# Design review: a helical minibinder for a Streptomyces DUF5753 protein

The site on this DUF5753 domain-containing protein from Streptomyces poses a problem of mixed chemistry. Much of it is loop, with leucine and proline side chains lying among exposed backbone groups and charges of both signs. A binder has to cover the nonpolar surface while compensating the polar groups for the water they lose.

Target sequence: MFLDVAELEHHATFLREVVITHVPGLFQTPDYARAVFGYMGPELSLSELEPRVERRMRRKAALQGDGAAEYETVVHEFALRILVADRQVARAQPQEILRQIERGHTVRVIPIDVQGFAGASSAMMYVGGPLPRLDTVLRDSPHGTAFLDAESQLDRFRKLFRKVKKAALDPVPSRDLIHRIAKEL

The starting design, a minibinder of 65 residues in three helices, is the first lead: DREAELTREMKSELRYAYFKAKDRGLSEKDRLKDVFETLKDFAEDNGAYDNPEAQEIIEELKRVL

Predicted complex (target, then binder):
């Protein structure tokens, strides 16, 4: 009776995410997601690729409607600058993140020049509810998504998230940086 | 080990109970009551009342219920 990522996200009361290499999946445009799926994994046919894009887009429903999870994400500047595809796709992605900020989602950016950033080496999401001991951490890797729910693993993420927030800009400077990057692309 | 695996199984069952209660539209308090009942059933069925994580979750539930 194990749950998948979409089910965990659907029932969460809050989500906290850290991303380094690519923008958060919940904020990805279809073209961005398609590009990333195309180069990150094994070679996929179009018939294999499009269902993955569709599944990613369906995850966005976790942020919509009454009772949607409160979402906060910390994004490394590197993720905003990688050219996942042509310039049109690359520019559209920061613009989409700016739209999501206008809708009230909290986004913080870790500037590329922050010294000593070693707190998060991979993308992770904390899926939270009313009982902290029942929370889950999702960690992506080449071997798939790991579901971590031991209390020591949960506590390590809680401490990690505090550290990465201290390394990140506050939300307004973060928005300004995202806007600047979008203009440069 | 066996105890860690039982703990993971327990947490999975409790999480699922909460999700089902939320899908049914129950209040937060009634959702947590369903979780508590599920925990008691799990502990009885598996002889797990002395499991440290079960005890911690029971104490959390008692504080909020």
């Amino acid at each position: 009776m194990f749950l998948d990522v979409a089910e965990l996200e659907h029932h969460a009361t809050f989500l906290r995410e850290v991303v380094i290499t690519h923008v958060p999946g919940l904020f990805q445009t279809p073209d961005y997601a398609r590009a990333v799926f195309g180069y990150m994994g094994p070679e996929l046919s179009l018939s294999e690729l499009e269902p993955r894009v569709e599944r990613r887009m369906r995850r966005k429903a976790a942020l919509q409607g009454d009772g949607a999870a409160e979402y906060e994400t910390v994004v490394h500047e590197f993720a905003l600058r990688i050219l996942v595809a042509d310039r049109q796709v690359a520019r559209a992605q920061p613009q989409e993140i700016l739209r999501q900020i206008e809708r009230g989602h909290t986004v913080r950016v870790i500037p590329i020049d922050v010294q000593g950033f070693a707190g998060a080496s991979s993308a992770m999401m904390y899926v939270g509810g009313p009982l902290p001991r029942l929370d889950t951490v999702l960690r992506d890797s080449p071997h798939g998504t790991a579901f971590l729910d031991a209390e020591s693993q949960l506590d390590r993420f809680r401490k990690l998230f505090r550290k990465v927030k201290k390394a990140a800009l506050d939300p307004v400077p973060s928005r300004d940086l995202i806007h600047r990057i979008a203009k440069e692309l | 080990d066996r105890e860690a695996e039982l703990t993971r199984e327990m947490k999975s069952e409790l999480r699922y109970a909460y999700f089902k209660a939320k899908d049914r539209g129950l209040s937060e308090k009634d959702r947590l009551k369903d979780v508590f009942e599920t925990l008691k059933d799990f502990a009885e069925d598996n002889g797990a009342y002395d499991n440290p994580e079960a005890q911690e979750i029971i104490e959390e539930l008692k504080r909020v219920l």

All structures and outcomes here are computational predictions, and none is an experimental measurement. Each mutant is made from the current lead and compared with it.

## Mutant 1: R31A and E60Q

R31A with E60Q yields a binder predicted to hold the target more tightly. In binder helix 3, Glu60 forms a salt bridge with target Arg133. The neutral Gln60 instead hydrogen bonds to that residue's backbone and also touches target Leu131. An amide can donate a hydrogen bond where a carboxylate cannot, which may suit this loop.

Binder position 31, in helix 2, has no lasting target contact as either arginine or alanine, but the gain cannot be assigned to one mutation. Both are carried forward.

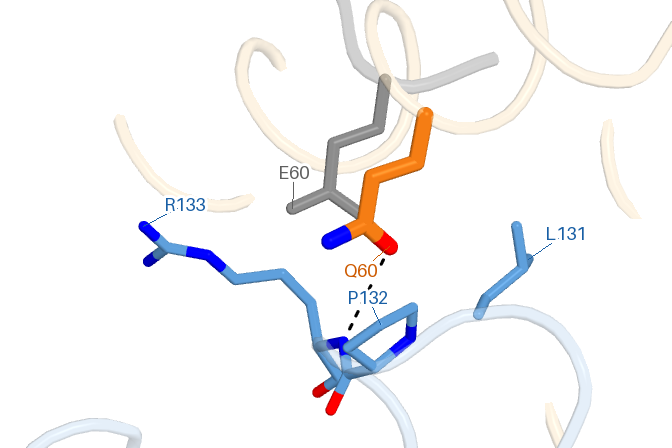
E60Q beside target Leu131, Pro132 and Arg133, with the old side chain in gray, the new one in orange and target residues in blue. Each close-up shows one of several predicted models, with close polar atoms joined by dashes; the text goes by what most predictions agree on, which may be fewer bonds.

## Mutant 2: F19M

The bottom line on F19M is that predicted binding is about the same. Phe19, in binder helix 1, lies against Glu7, Leu8 and His11 of a target helix. Met19 gives up the Leu8 contact, while its backbone gains a hydrogen bond to target His11. A flexible nonpolar chain seems an adequate substitute for the ring. The current lead stays as it is.

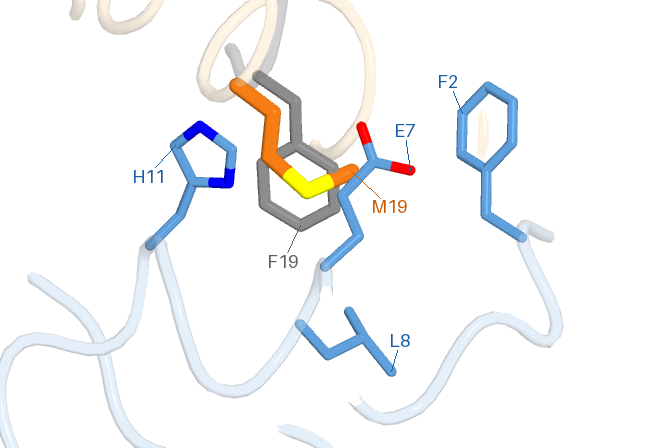
F19M with target Phe2, Glu7, Leu8 and His11.

## Mutant 3: S12W and D23Q

For S12W with D23Q, the computed call on binding is unfavorable. In binder helix 1, Ser12 only grazes target Met1, whereas Trp12 reaches target Leu3 and Phe147. Further along, replacing binder Asp23 with glutamine removes a negative charge near target Glu7, but also the hydrogen bond to target His11.

That lost bond may outweigh the added nonpolar contact, or the bulky indole may fit poorly. The pair does not distinguish these explanations, and neither mutation is kept.

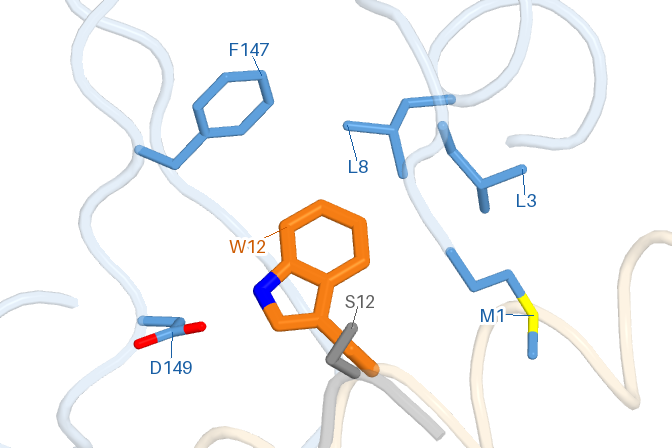
S12W with target Met1, Leu3, Leu8, Phe147 and Asp149.

## Mutant 4: K22P and E53V

With K22P and E53V, predicted affinity remains about that of the current lead. Binder Lys22 touches target His11, and Pro22 touches both that residue and target His10. In binder helix 3, Val53 stays against target Arg133 but cannot make the salt bridge of Glu53.

Hydrogen bonds shift too: target His11 trades binder Asp23 for the backbone of binder Tyr18, and binder Arg15 gains a bond to the backbone of target Asp135. These changes may offset one another. The mutations are not adopted.

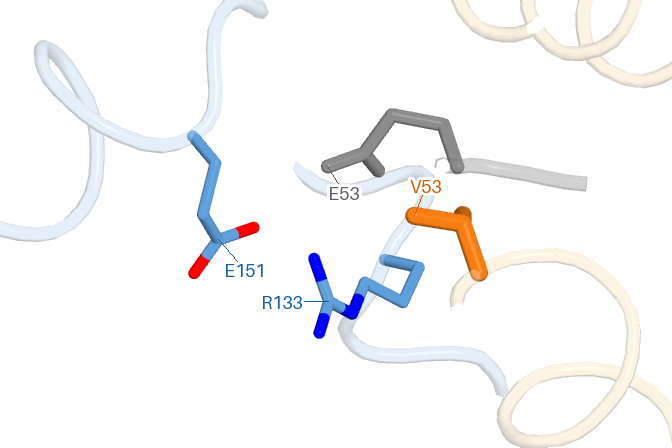
E53V with target Arg133 and Glu151.

## Mutant 5: D23E and E53D

D23E and E53D together yield a binder modelled as equivalent to the current lead. Both preserve charge and alter reach. The longer binder Glu23 remains near target Glu7 and loses the hydrogen bond to target His11. The shorter binder Asp53 keeps its salt bridge to target Arg133 but no longer rests against it.

Elsewhere, binder Glu56 loses its salt bridge to the same arginine, and binder Ile57 gains contact with target Leu134. The contacts do not clearly explain why the losses are tolerated. The lead is unchanged.

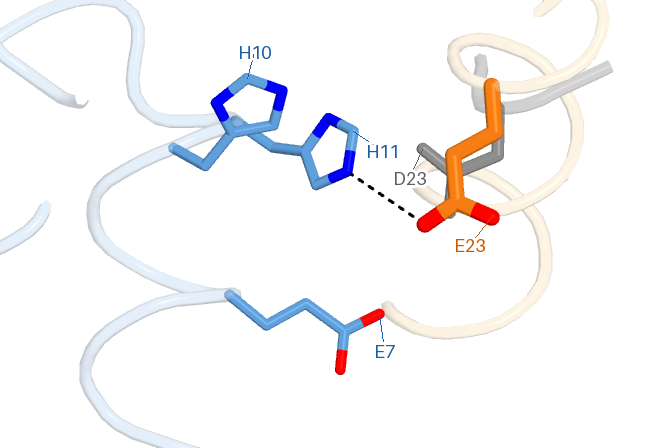
D23E with target Glu7, His10 and His11.

## Mutant 6: R15M and E56S

The verdict on R15M with E56S is much poorer predicted binding. Arg15, in binder helix 1, forms a salt bridge with target Asp149 and hydrogen bonds to target Thr136 and the Leu134 backbone. Met15 offers only nonpolar contact with that leucine. In binder helix 3, Ser56 still touches target Arg133 but lacks the salt bridge of Glu56.

Depriving both an acidic and a basic target residue of a partner plausibly explains the large drop, although each mutation's share is unknown. Both are discarded.

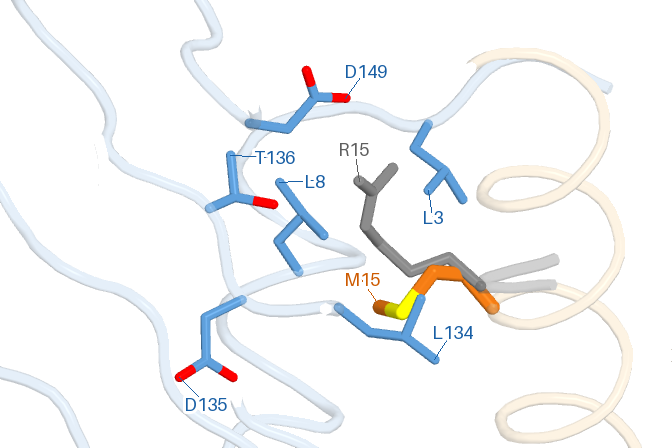
R15M with target Leu134, Asp135, Thr136 and Asp149.

## Mutant 7: Y16R

The predicted effect of Y16R on binding is neutral. Tyr16, in binder helix 1, rests against target Met1, which Arg16 hardly reaches. Chain ends are often mobile, so covering this terminal methionine may be worth little. The current lead keeps its tyrosine.

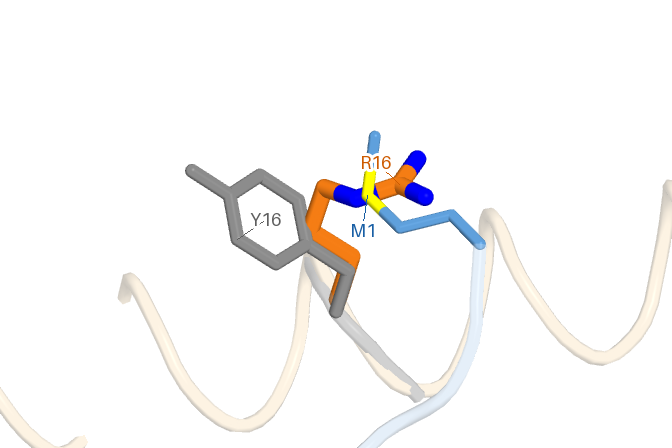
Y16R with target Met1.

## Mutant 8: K11M and Q60E

With K11M and Q60E, computed affinity falls far below that of the current lead. Lys11, in binder helix 1, lies along target Leu134 and hydrogen bonds to the backbones of target Arg133 and Asp149. Met11 has similar length but no donor group, and merely touches the arginine. Returning binder position 60 to glutamate removes its backbone bond to target Arg133 as well.

Binder Leu14 also loses contact with target Leu134. The missing backbone bonds are a likely cause of the drop, but neither mutation is isolated. Neither is retained.

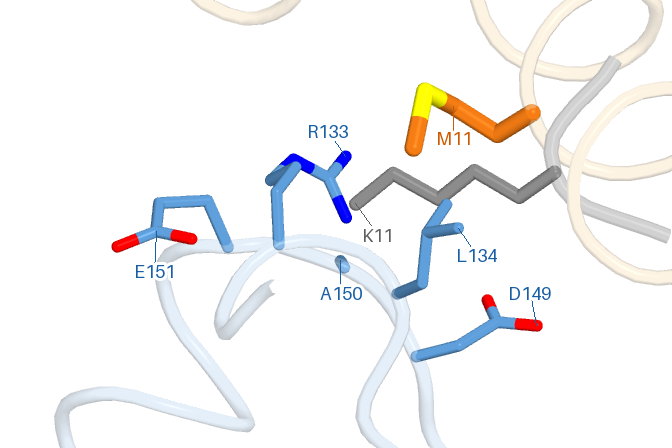
K11M with target Arg133, Leu134 and Asp149.

## Mutant 9: F19M and N51L

Combining F19M with N51L yields a binder expected to be tighter. As in mutant 2, binder Met19 exchanges the phenylalanine's contact with target Leu8 for a hydrogen bond from its own backbone to target His11. Position 51 sits in a binder loop and has no persistent target contact before or after.

Since F19M alone is neutral on the same lead, the gain points to N51L, at least alongside Met19. The contacts do not explain it, though an effect on the binder's own conformation is possible. Both mutations enter the current lead.

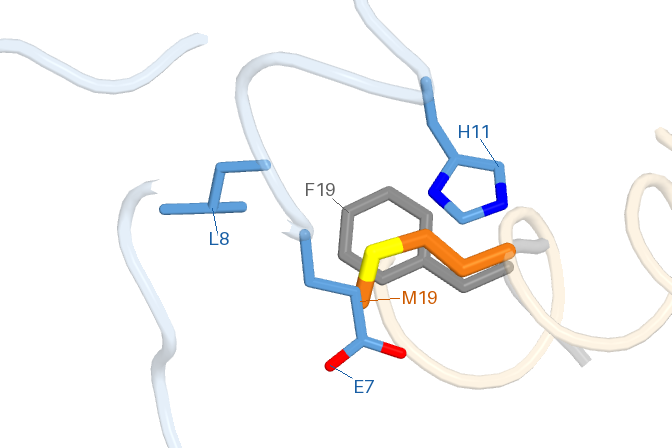
F19M with target Glu7, Leu8 and His11.

## Mutant 10: K11Q

The bottom line on K11Q is poorer predicted binding. Binder Gln11 preserves the lysine's contact with target Leu134 and its hydrogen bond to the Asp149 backbone, but loses the bond to the backbone of target Arg133. New hydrogen bonds from binder Arg15 do not make up the difference.

This single mutation suggests that lysine's reach and ammonium group matter for bridging separate stretches of target backbone. Lys11 stays in the lead.

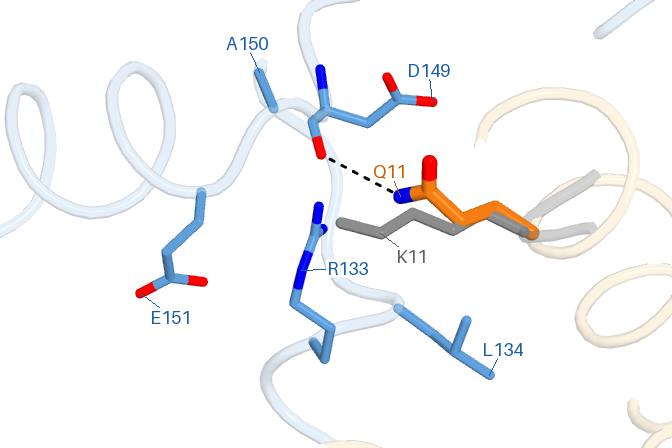
K11Q with target Arg133, Leu134, Asp149, Ala150 and Glu151.

## Mutant 11: K11Y and E56W

For K11Y with E56W, the computed call on binding is strongly unfavorable. The binder adopts a different pose. Its Tyr11 meets target Thr13 and Pro130, abandoning the lysine's backbone bonds. Its Trp56 lies against target Glu7, Leu8 and His11, whereas Glu56 pairs with target Arg133.

Large aromatic rings in place of these charged groups apparently fail to support the original placement, although either mutation could drive the move. The pair is rejected.

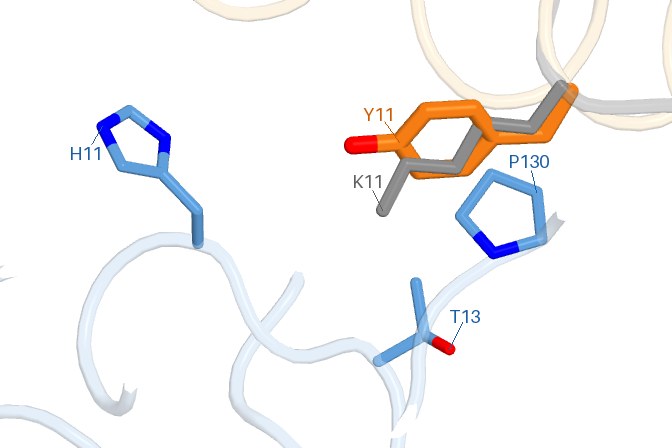
K11Y with target His11, Thr13 and Pro130, the old binder superimposed on the new pose.

## Mutant 12: E13L and M19Y

With E13L and M19Y, predicted affinity is diminished relative to the current lead. In binder helix 1, Leu13 settles against target Met1, which Glu13 only brushes. Binder Tyr19 adds target Leu3 and Leu8 to the methionine's contacts, but its backbone no longer bonds to target His11.

Phenylalanine also lacks that bond and performs like methionine, so neither its loss nor an aromatic ring is a sufficient explanation. The tyrosine hydroxyl or the change at binder position 13 could be responsible. Neither mutation is kept.

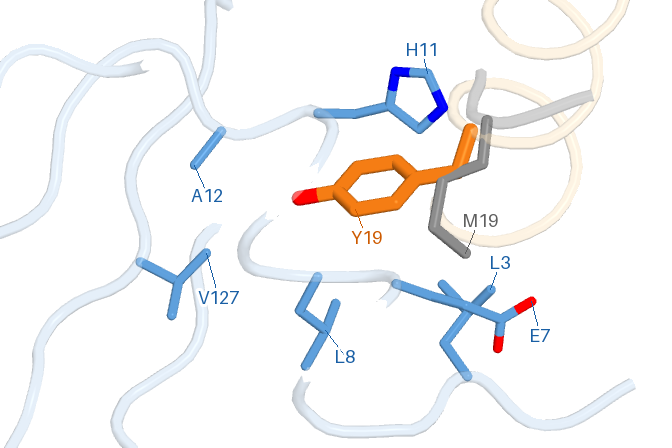
M19Y with target Leu3, Glu7, Leu8 and His11.

## Mutant 13: E56I

E56I yields a binder predicted to hold the target more loosely. Binder Ile56 maintains contact with target Arg133 but cannot form the glutamate's salt bridge, and binder Gln60 loses its bond to that arginine's backbone.

Mutant 5 tolerates losing this salt bridge while the glutamate remains, so the cost may lie in removing nearby negative charge or disturbing the neighboring hydrogen bond. The lead retains Glu56.

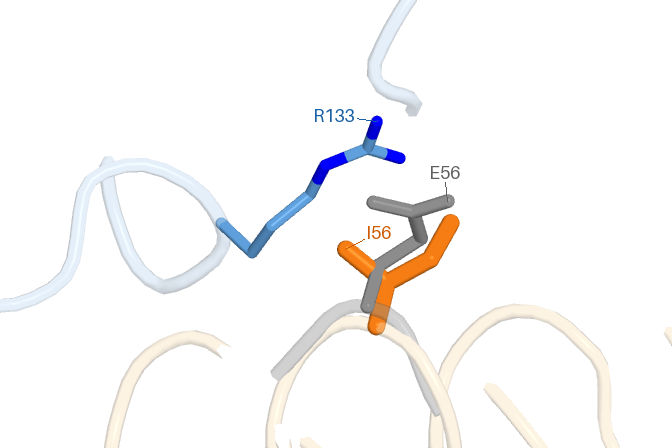
E56I with target Arg133.

## Mutant 14: D23E

The verdict on D23E alone is poorer modelled binding. Like aspartate, binder Glu23 hydrogen bonds to target His11 and sits near the like-charged target Glu7. The longer chain also leans on the histidine, which loses its bond to the backbone of binder Met19.

The extra methylene may disturb that local arrangement. This would fit the neutral result of mutant 5, whose lead has Phe19 and no such bond to lose, although E53D complicates the comparison. The lead keeps Asp23.

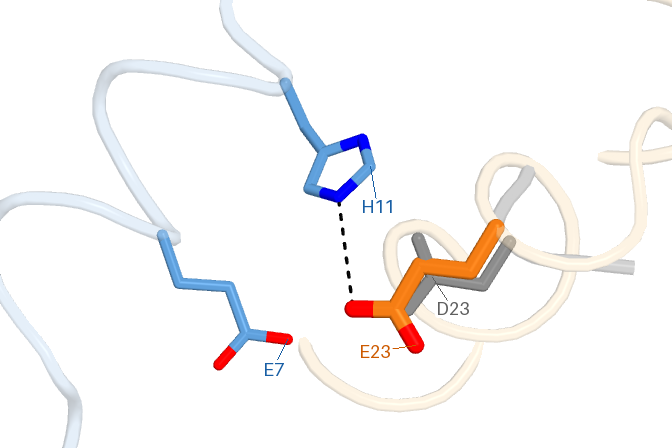
D23E with target Glu7 and His11.

## Mutant 15: R15K

The predicted effect of R15K on binding is favorable. In the current lead, binder Arg15 engages only target Asp149. Lys15 preserves that salt bridge, lies against target Leu134 and hydrogen bonds to target Thr136. Binder Lys11 also gains closer contact with target Asp149.

A compact ammonium group may fit this space better than the broad guanidinium while supplying the same charge. R15K joins the current lead.

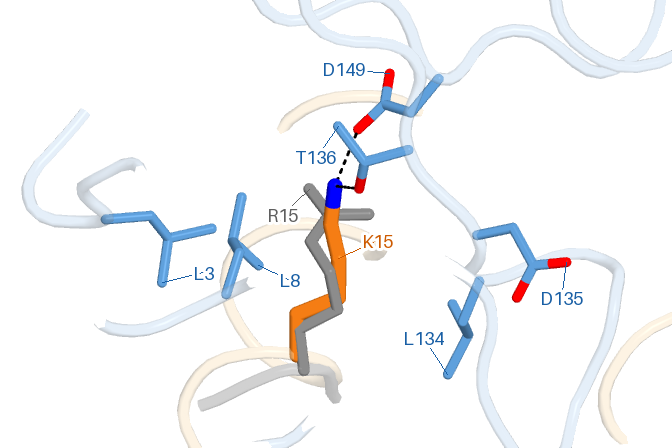
R15K with target Leu134, Asp135, Thr136 and Asp149.

## Mutant 16: D23M and L61I

With D23M and L61I, predicted affinity drops sharply from the current lead. Binder Met23 touches target His11 without the aspartate's hydrogen bond, and the bond from the binder's Met19 backbone disappears too. In binder helix 3, Ile61 contacts target Leu131 as Leu61 does.

Leaving the histidine without these polar partners may be costly, but the beta-branched isoleucine could also unsettle its helix. The effects are not separated, and neither mutation is carried forward.

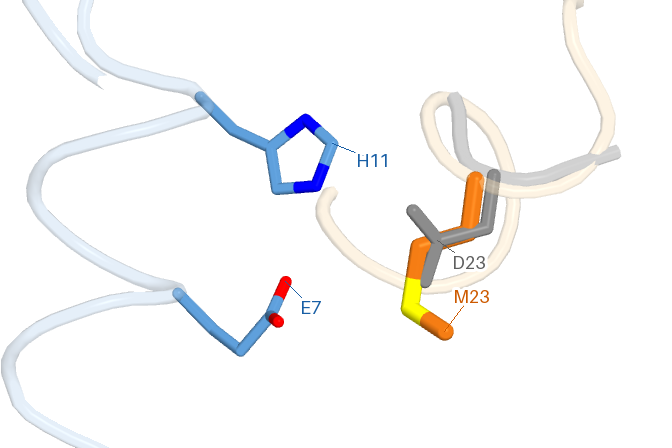
D23M with target Glu7 and His11.

## Mutant 17: Y16L and Y18F

Y16L with Y18F yields a binder computed to be on a par with the current lead. In binder helix 1, Tyr16 now only skims target Phe2, while Leu16 contacts target Met1 and Leu3. Binder Phe18 sits against target Pro130 just as Tyr18 does, suggesting that the ring suffices without its hydroxyl. The lead is unchanged.

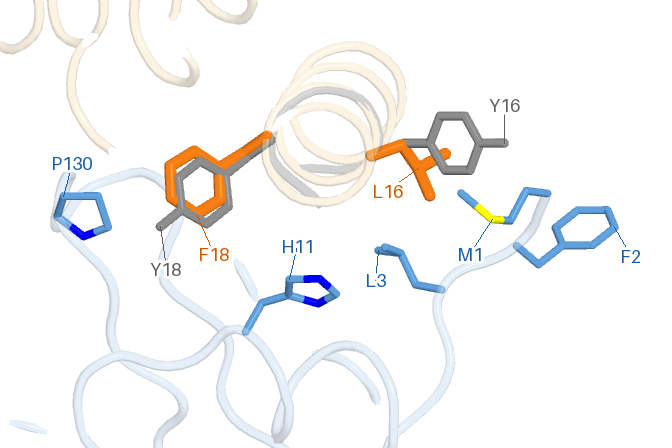
Y16L and Y18F with target Met1, Phe2, Leu3 and Pro130.

## The resulting design

The best design overall is mutant 15, which carries R15K, F19M, R31A, N51L and E60Q. It is predicted to bind far better than the starting design, and its interface is modelled with confidence.

Final sequence: DREAELTREMKSELKYAYMKAKDRGLSEKDALKDVFETLKDFAEDNGAYDLPEAQEIIEQLKRVL

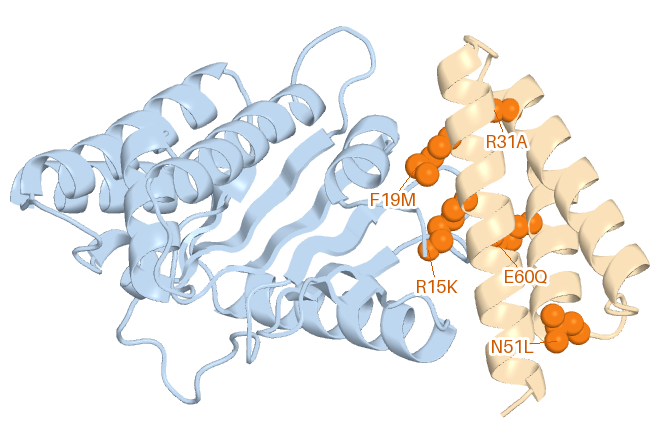
The whole final complex, with the target in pale blue, the binder in pale orange and side chains that differ from the start as orange spheres.

## What this target wants from a binder

The predictions favor slender, positively charged hydrogen bond donors at binder positions 11 and 15. Lys11 bridges the backbones of target Arg133 and Asp149, while Lys15 engages target Asp149 and Thr136. Around target Arg133, they favor an acid at binder position 56 and, on the evidence of paired mutations, glutamine at 60. Binder position 53 appears more tolerant.

At target His11, the models favor a short aspartate at binder position 23 and accept methionine or phenylalanine at 19. Binder Leu14, Tyr18, Leu32 and Leu61 cover the nonpolar patch of target Pro130, Leu131 and Leu134, though their individual contributions are untested. Binder position 16 accepts varied side chains, and leucine at 51 appears to help without steady target contact.

The predictions argue against replacing the binder's polar groups at 11, 15, 23 and 56 with nonpolar or aromatic ones. They also give no support to adding hydrophobic contact near the target's N terminus: mutants that do so fare no better than their lead, and often worse.